The target is the coenzyme Q-binding protein COQ10 START domain-containing protein from Sordariales.

Target sequence: MVHISSEIEINRPPADVRAVVLDFPNWPQWLKTGLLLRPLDTTKPGTALRRGDKLHSDFEGIVVKPVVVENTPATFQWRGSFHGLIKGHHSVFFKDSEKTLGGTTLVHSEEVKGVLAFMFRKKAKQGKVTQEAIRGFNRDLKARAEAL

Starting nanobody, numbered sequentially along the chain: EVQLLESGGGEVQPGGSLRLSCAASGFSVSTSFMSWYRQAPGKQREWVSTIFSAGTLLYAESVKGRFTISRDNAKNTLYLQMSSLRAEDTAVYYCAKIDITARPILAVVIFEAYWGQGTLVTVKP

Backbone model:
């Protein structure tokens, strides 16, 4: 199992940061990677997602359908797999900040399992790309949340 | 432009052997992650074996010790040598080119797969 994690301080309350994350239709307005995420059920808003609900994830035309693990005021999590080679568990935690009064410590992590998980070790190519992507997400989210 | 053409399937008795081939074009098997998958009737496609560009070999537990993946870089061809075949090995076998790309924040690393048309292996009851 490989664990990749990064955190960032955001000068907005956790509920505000979570609202930005769950506002999937507006991700293209602020998220530079081009990742598109939505509930598989197009009638559901992000706030209505529950454990076991499926998501539609699209990056550069590559579609996967992860499963929501947790959706609470404290965290949003999902898991997925790809062709039996790898399994991922993705977590975003919206913590009250001890460094930024009234702010959020956002903890963003990925756990990777499977026969190819070793490719995501910290010093491996795919591990470095994933680390930078998580850090980039955190920076874009911070910029968006603090501008609202 | 990526093309994969499987061959070598057929009927075989339990305990028998077959060698599957996958002729590739539009890319080099020597620098790619190449895999075999199989799909039994009414089931989802399942992973069988992978050969890495550097030569590392991986096998599903159900076939370990019975199947051998290999390649001939000069012929740009992937192989699956199957032995000690069992009824549960009956399936359409697919060759796949796997593009391994970390996609940020999908929570799931995305592998793009390019598939051949498949070749049927039938192990008689």
């Amino acid at each position: 199992m490989v664990h990749i994690s990064s955190e960032i301080e955001i000068n907005r309350p956790p509920a505000d940061v979570r609202a930005v994350v769950l506002d999937f239709p507006n991700w293209p307005q602020w998220l530079k990677t081009g990742l598109l995420l939505r509930p598989l059920d197009t009638t559901k808003p992000g706030t209505a997602l529950r454990r076991g609900d499926k998501l539609h994830s699209d990056f550069e035309g590559i579609v996967v359908k992860p499963v929501v693990v947790e959706n609470t005021p404290a965290t949003f999590q999902w898991r997925g797999s790809f062709h039996g080679l790898i399994k991922g568990h993705h977590s975003v935690f919206f913590k009250d900040s001890e460094k930024t009064l009234g702010g959020t410590t956002l903890v963003h992590s990925e756990e990777v399992k499977g026969v190819l998980a070793f490719m995501f070790r910290k010093k491996a190519k795919q591990g470095k790309v994933t680390q930078e992507a998580i850090r980039g997400f955190n920076r874009d989210l911070k910029a968006r949340a603090e501008a609202l | 432009e990526v093309q994969l053409l499987e061959s070598g399937g057929g009927e075989v008795q339990p305990g028998g052997s077959l060698r599957l081939s996958c002729a590739a074009s539009g890319f080099s098997v020597s620098t790619s992650f190449m895999s075999w998958y199989r799909q039994a009737p009414g089931k989802q496609r399942e992973w069988v074996s992978t050969i890495f560009s550097a030569g590392t070999l991986l096998y599903a537990e159900s076939v370990k010790g019975r199947f051998t993946i290999s390649r001939d870089n000069a012929k740009n061809t992937l192989y699956l040598q199957m032995s000690s075949l069992r009824a549960e090995d009956t399936a359409v076998y697919y060759c796949a080119k796997i593009d391994i790309t970390a996609r940020p924040i999908l929570a799931v690393v995305i592998f793009e797969a390019y598939w051949g048309q498949g070749t049927l292996v039938t192990v008689k009851p």

Every structure and binding outcome described here comes from computation rather than experiment.

## Round 1: L58T + I105T

The mutations L58T + I105T leave predicted affinity about the same. Each replaces a hydrophobic binder side chain with a smaller, polar threonine, in CDR2 and CDR3 respectively. Neither nanobody can be placed reliably on the target, so contacts cannot explain the result. The starting design remains the parent sequence, the best so far and the basis for the next mutation.

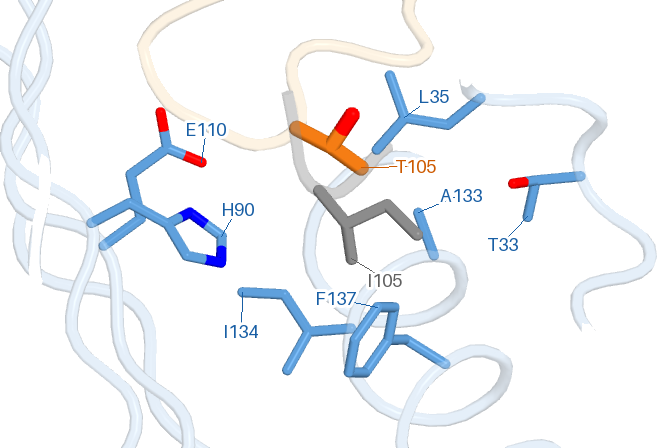
Binder mutation I105T, with the old side chain in gray, the new one in orange and target residues, including T33, L35 and F137, in blue. The close-ups each come from a single predicted structure, whose polar contacts are dashed; the discussion ignores those that don't recur across predictions.

## Round 2: P104L

With P104L in CDR3, the predicted stability of the complex is essentially unchanged. Replacing proline generally frees the backbone, and leucine adds hydrophobic surface, but the binding mode stays uncertain. The parent sequence keeps P104.

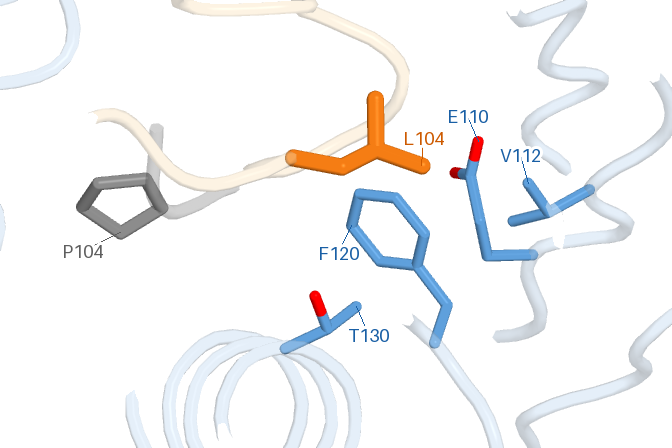
P104L with target V112, F120 and T130, the old binder superimposed on the new pose.

## Round 3: F52T

F52T in CDR2 is predicted to stabilize the complex. The nanobody now takes up a credible position, with T52 just grazing target L116. So slight a contact is unlikely to explain the gain, and removal of an obstructing aromatic ring seems more plausible. F52T enters the parent sequence.

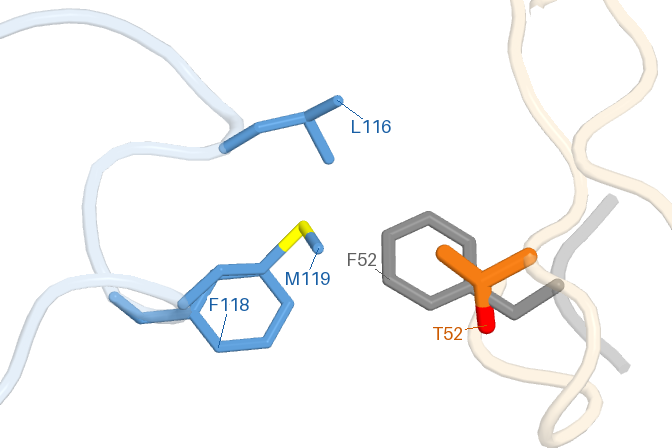
F52T beside target L116, F118 and M119.

## Round 4: I98G

The I98G variant is predicted to bind more weakly. In the parent sequence, I98 lies near the start of CDR3 and rests against target L85. Glycine removes that hydrophobic side chain and loosens the backbone, and either effect could explain why the binding mode becomes uncertain again. I98 stays.

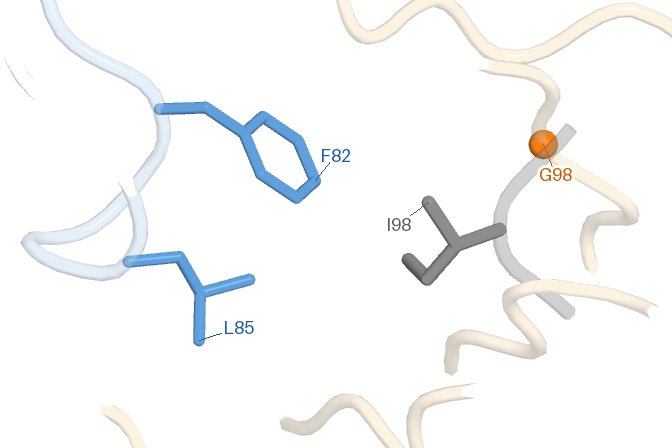
I98G with target F82 and L85.

## Round 5: T50S

Predicted affinity is lower with T50S. Binder T50, in CDR2, only brushes target L85, yet with serine the nanobody has no dependable placement. That faint contact does not readily explain why losing a methyl group matters. The mutation is dropped.

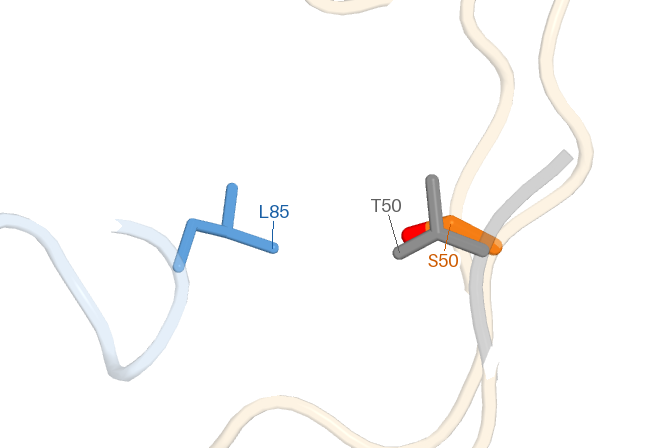
T50S with target L85.

## Round 6: F33I

The modelled interface improves with F33I in CDR1. Phenylalanine lies against target L116 and M119, whereas isoleucine keeps only M119. Elsewhere, binder L106 gains contacts with target W27 and W78, which suggests that the smaller side chain helps indirectly, by letting CDR3 settle differently. F33I is carried forward.

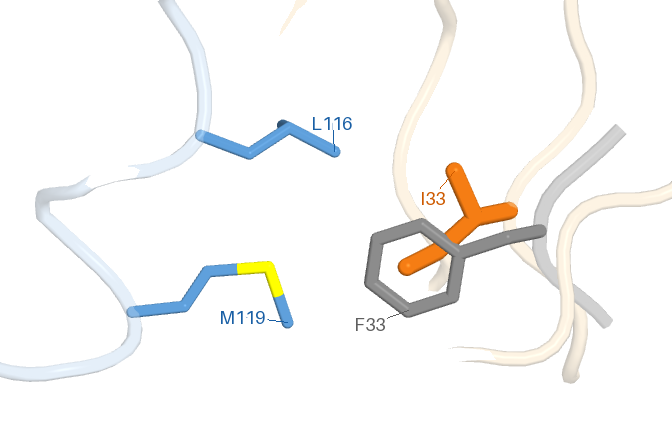
F33I beside target L116 and M119.

## Round 7: V108D

V108D makes no appreciable difference to predicted affinity. This CDR3 valine sits against target G88, while the aspartate meets target V64 instead. A charged side chain of similar size appears tolerated in this pose, but it brings no advantage, and V108 remains.

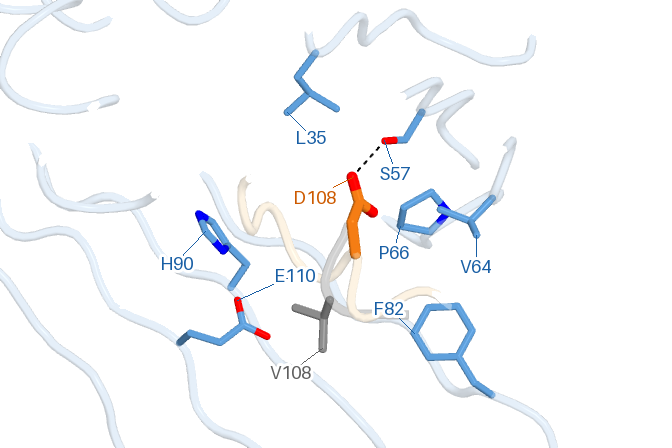
V108D among target residues including L35, V64 and F82.

## Round 8: L106R + F111L

Together, L106R + F111L in CDR3 are predicted to bind far more tightly, and the nanobody shifts on the target. Before the change, binder L106 nestles among target W27, L35, W78, H90 and F137, with a backbone hydrogen bond to W78. R106 instead forms a salt bridge with target E60, lies against F59 and hydrogen-bonds to the backbone of T33. Arginine suits such a mixed surface because it has a nonpolar stem and a charged tip.

Binder L111 keeps the contact that phenylalanine makes with target F82. Binder I100 also gains packing against target I86 and Q126, plus a backbone hydrogen bond to Q126. Neither mutation is tested alone, so the gain belongs to the pair, and both join the parent sequence.

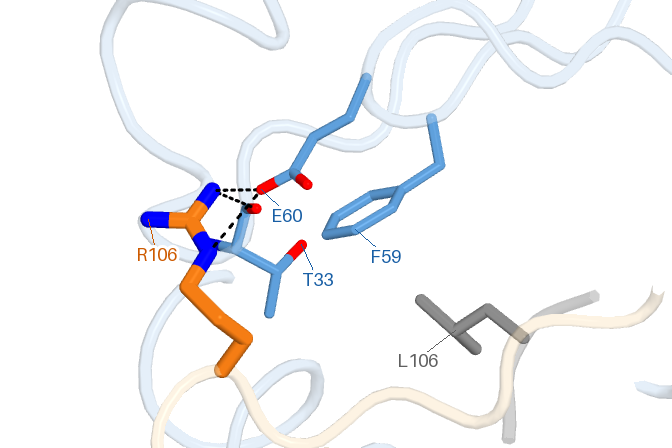
L106R with target T33, F59 and E60, the old binder superimposed on the new pose.

## Round 9: I33Y

I33Y is predicted to destabilize the complex severely. Binder I33 rests on target M119, but with tyrosine there, no reliable binding mode remains. Since isoleucine also outperforms phenylalanine, this CDR1 site probably accommodates a compact aliphatic group better than an aromatic ring. I33 is retained.

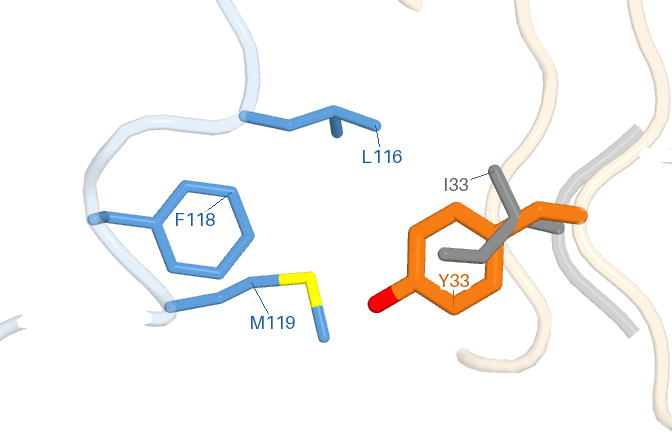
I33Y with target L116, F118 and M119.

## Round 10: I100V + I110V

The modelled interface holds about level with I100V + I110V, which shortens both CDR3 side chains. Binder V100 keeps target I86, M119 and F120 and the backbone hydrogen bond to Q126, but loses packing against L116 and Q126. Binder V110 keeps target I62 and adds F59. The losses and gains may offset each other, or may all be minor. The parent sequence is unchanged.

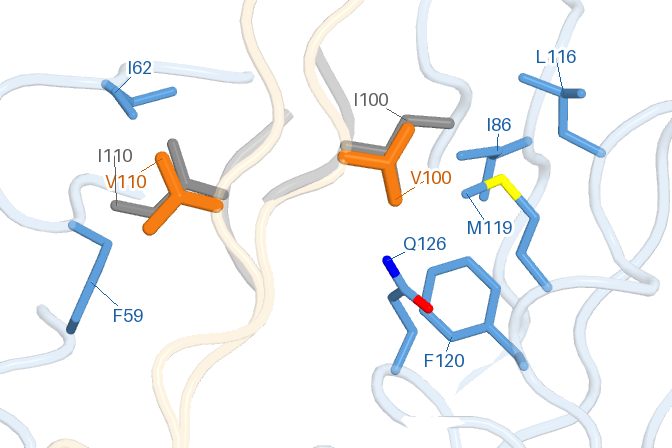
I100V + I110V with target residues including F59, I62, I86, F120 and Q126.

## Round 11: I105G

Predicted affinity is higher with I105G. Binder I105 has no consistent partner on the target, and glycine only skims target T33. The gains appear nearby in CDR3, where R106 forms a backbone-to-backbone hydrogen bond with target G34 and V108 reaches target L35. Glycine's flexibility or small size may let the loop fit more closely. I105G becomes part of the parent sequence.

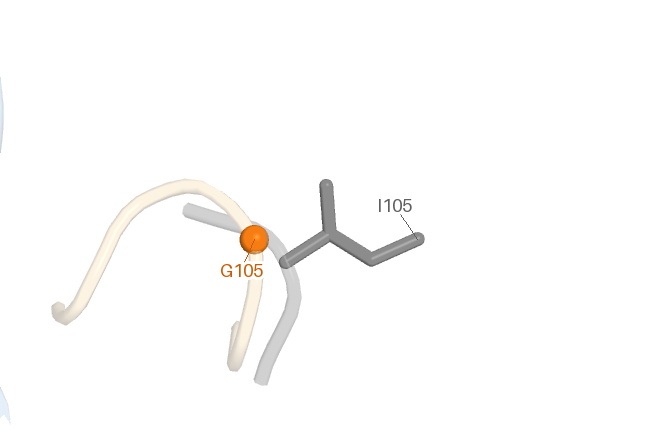
I105G, with no target residue near enough to be drawn.

## Round 12: L58I + I110V

The modelled interface deteriorates sharply with L58I + I110V. In CDR2, L58 lightly touches target V115 and L116, whereas I58 meets target L85 in a shifted pose. Binder V110 keeps target F59 but loses I62.

Binder I33 trades target M119 for L116, and framework residue Y37 loses both its packing and its hydrogen bond with target H83. New contacts from binder W47 to target H83 and from binder T50 to target L85 apparently do not compensate. The neutral result in round 10 casts suspicion on L58I, but neither mutation is isolated. Both are discarded.

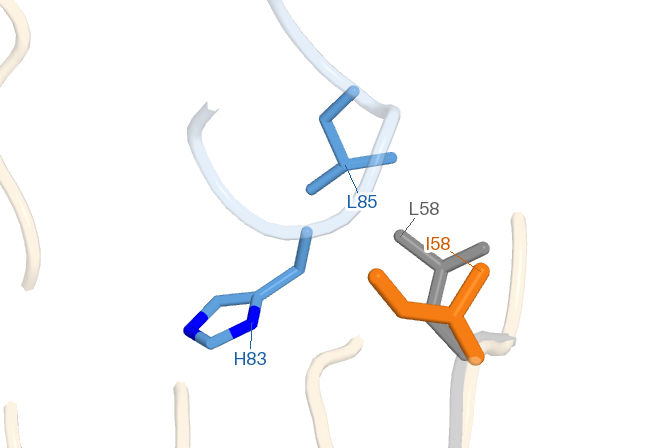
L58I with target H83 and L85, the old binder superimposed on the new pose.

## Round 13: V108F + L111V

The V108F + L111V variant is predicted to bind much more weakly. Binder F108 retains target L35 and F59 but loses G34, while V111 still touches target F82. Binder R106 gives up its backbone pairing with target G34 for a hydrogen bond to the backbone of T33. The bulky ring may displace the loop, although the shorter side chain at 111 could also contribute. Neither mutation is kept.

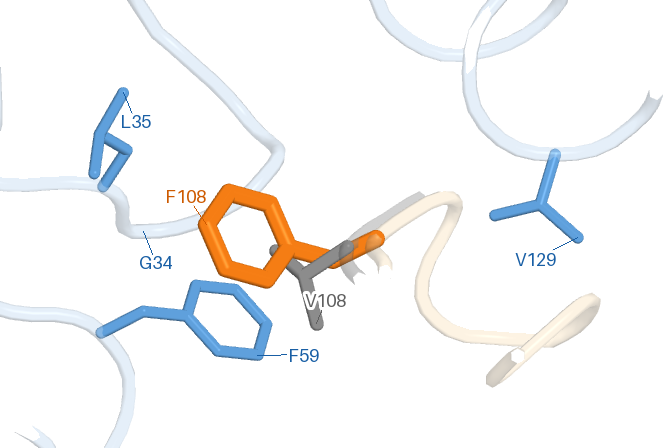
V108F with target G34, L35, F59 and V129.

## Round 14: A102R

With A102R in CDR3, predicted affinity is far lower. Alanine fits against target K125, Q126 and V129. Arginine keeps only K125 and brings its own positive charge close to that lysine.

The pose shifts, separating binder I33 from target M119 and binder I100 from target I86 and F120, although binder R103 gains packing against target E60 and a hydrogen bond to its backbone. Charge repulsion and crowding are both plausible causes of the decline. A102 stays.

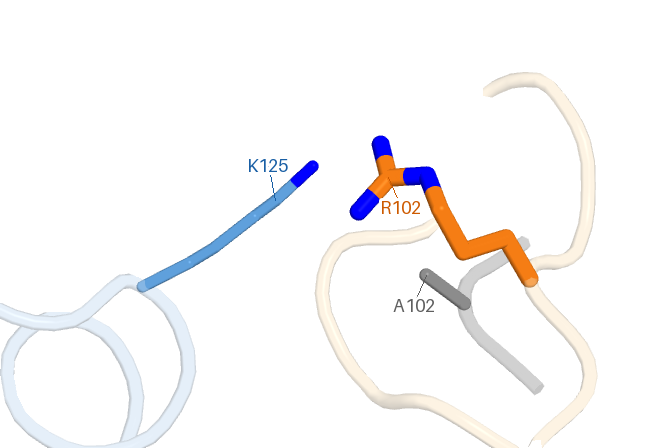
A102R with target K125, the old binder superimposed on the new pose.

## Round 15: V108L

V108L is predicted to destabilize the complex greatly. Valine contacts target G34, L35 and F59, but leucine retains only F59. Binder R106 also loses its backbone hydrogen bond with target G34 and its contact with F59.

Both variants with a larger residue at 108 thus lose the same hydrogen bond, while the similarly sized aspartate is tolerated in the earlier pose. This pattern suggests that space here is limited. The parent sequence keeps valine.

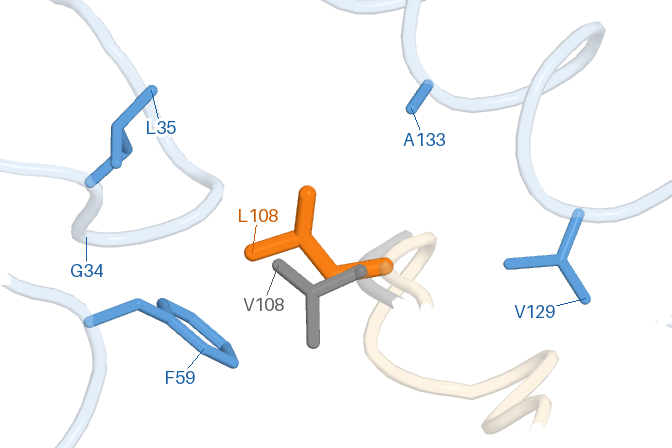
V108L with target G34, L35, F59, V129 and A133.

## Round 16: I110W

With I110W, the modelled interface deteriorates substantially. Tryptophan touches target F59 and I62 just as isoleucine does, but binder I98 loses target F82, and binder I100 loses target I86 and F120. The large ring probably holds its local contacts at the cost of pushing other parts of CDR3 away. I110 is retained.

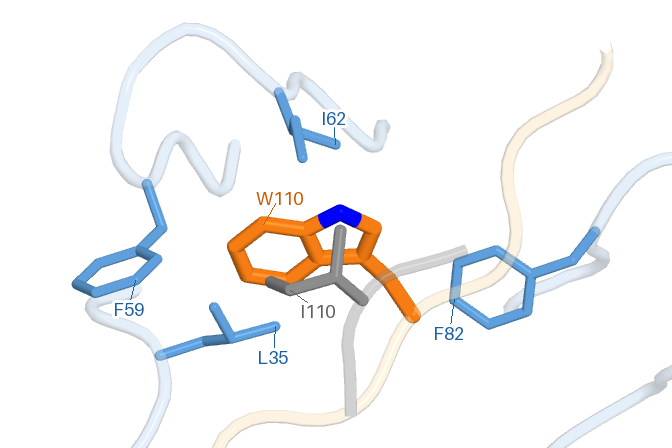
I110W with target L35, F59, I62 and F82.

## The resulting design

The best design is the parent sequence established in round 11. It carries F33I + F52T + I105G + L106R + F111L and is predicted to bind far more tightly than the starting nanobody, with a confidently modelled interface.

Final sequence: EVQLLESGGGEVQPGGSLRLSCAASGFSVSTSIMSWYRQAPGKQREWVSTITSAGTLLYAESVKGRFTISRDNAKNTLYLQMSSLRAEDTAVYYCAKIDITARPGRAVVILEAYWGQGTLVTVKP

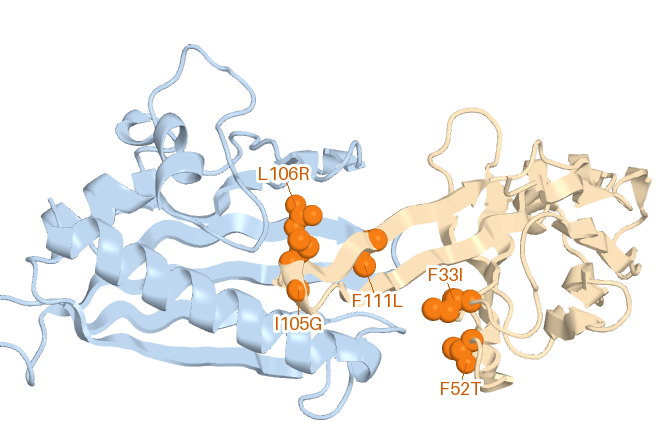
The whole final complex, with the target in pale blue, the binder in pale orange and side chains that differ from the start as orange spheres.

## What this target wants from a binder

The predictions favor a largely aliphatic CDR3 spread over the target's hydrophobic surface. Binder I98 and L111 cover target F82, binder I100 meets target I86, M119 and F120, and binder V109 lies against target F120, Q126 and V129. Binder V108 and I110 share target F59.

Polar contacts accompany this packing. Binder R103 and R106 supply positive charge to target E60, while the backbones of binder I100 and R106 hydrogen-bond to target Q126 and G34 respectively. Outside CDR3, the compact I33 meets target M119. Framework aromatics also take part, with Y37 and W115 on target H83 and W47 on target L85 and V115.

The models prefer modest side chains at several binder positions: threonine at 50 and 52, alanine at 102, glycine at 105 and valine at 108. They disfavor aromatic rings at 33, 52 and 110, anything larger than valine at 108, a long cationic residue beside target K125, and loss of the side chain at 98.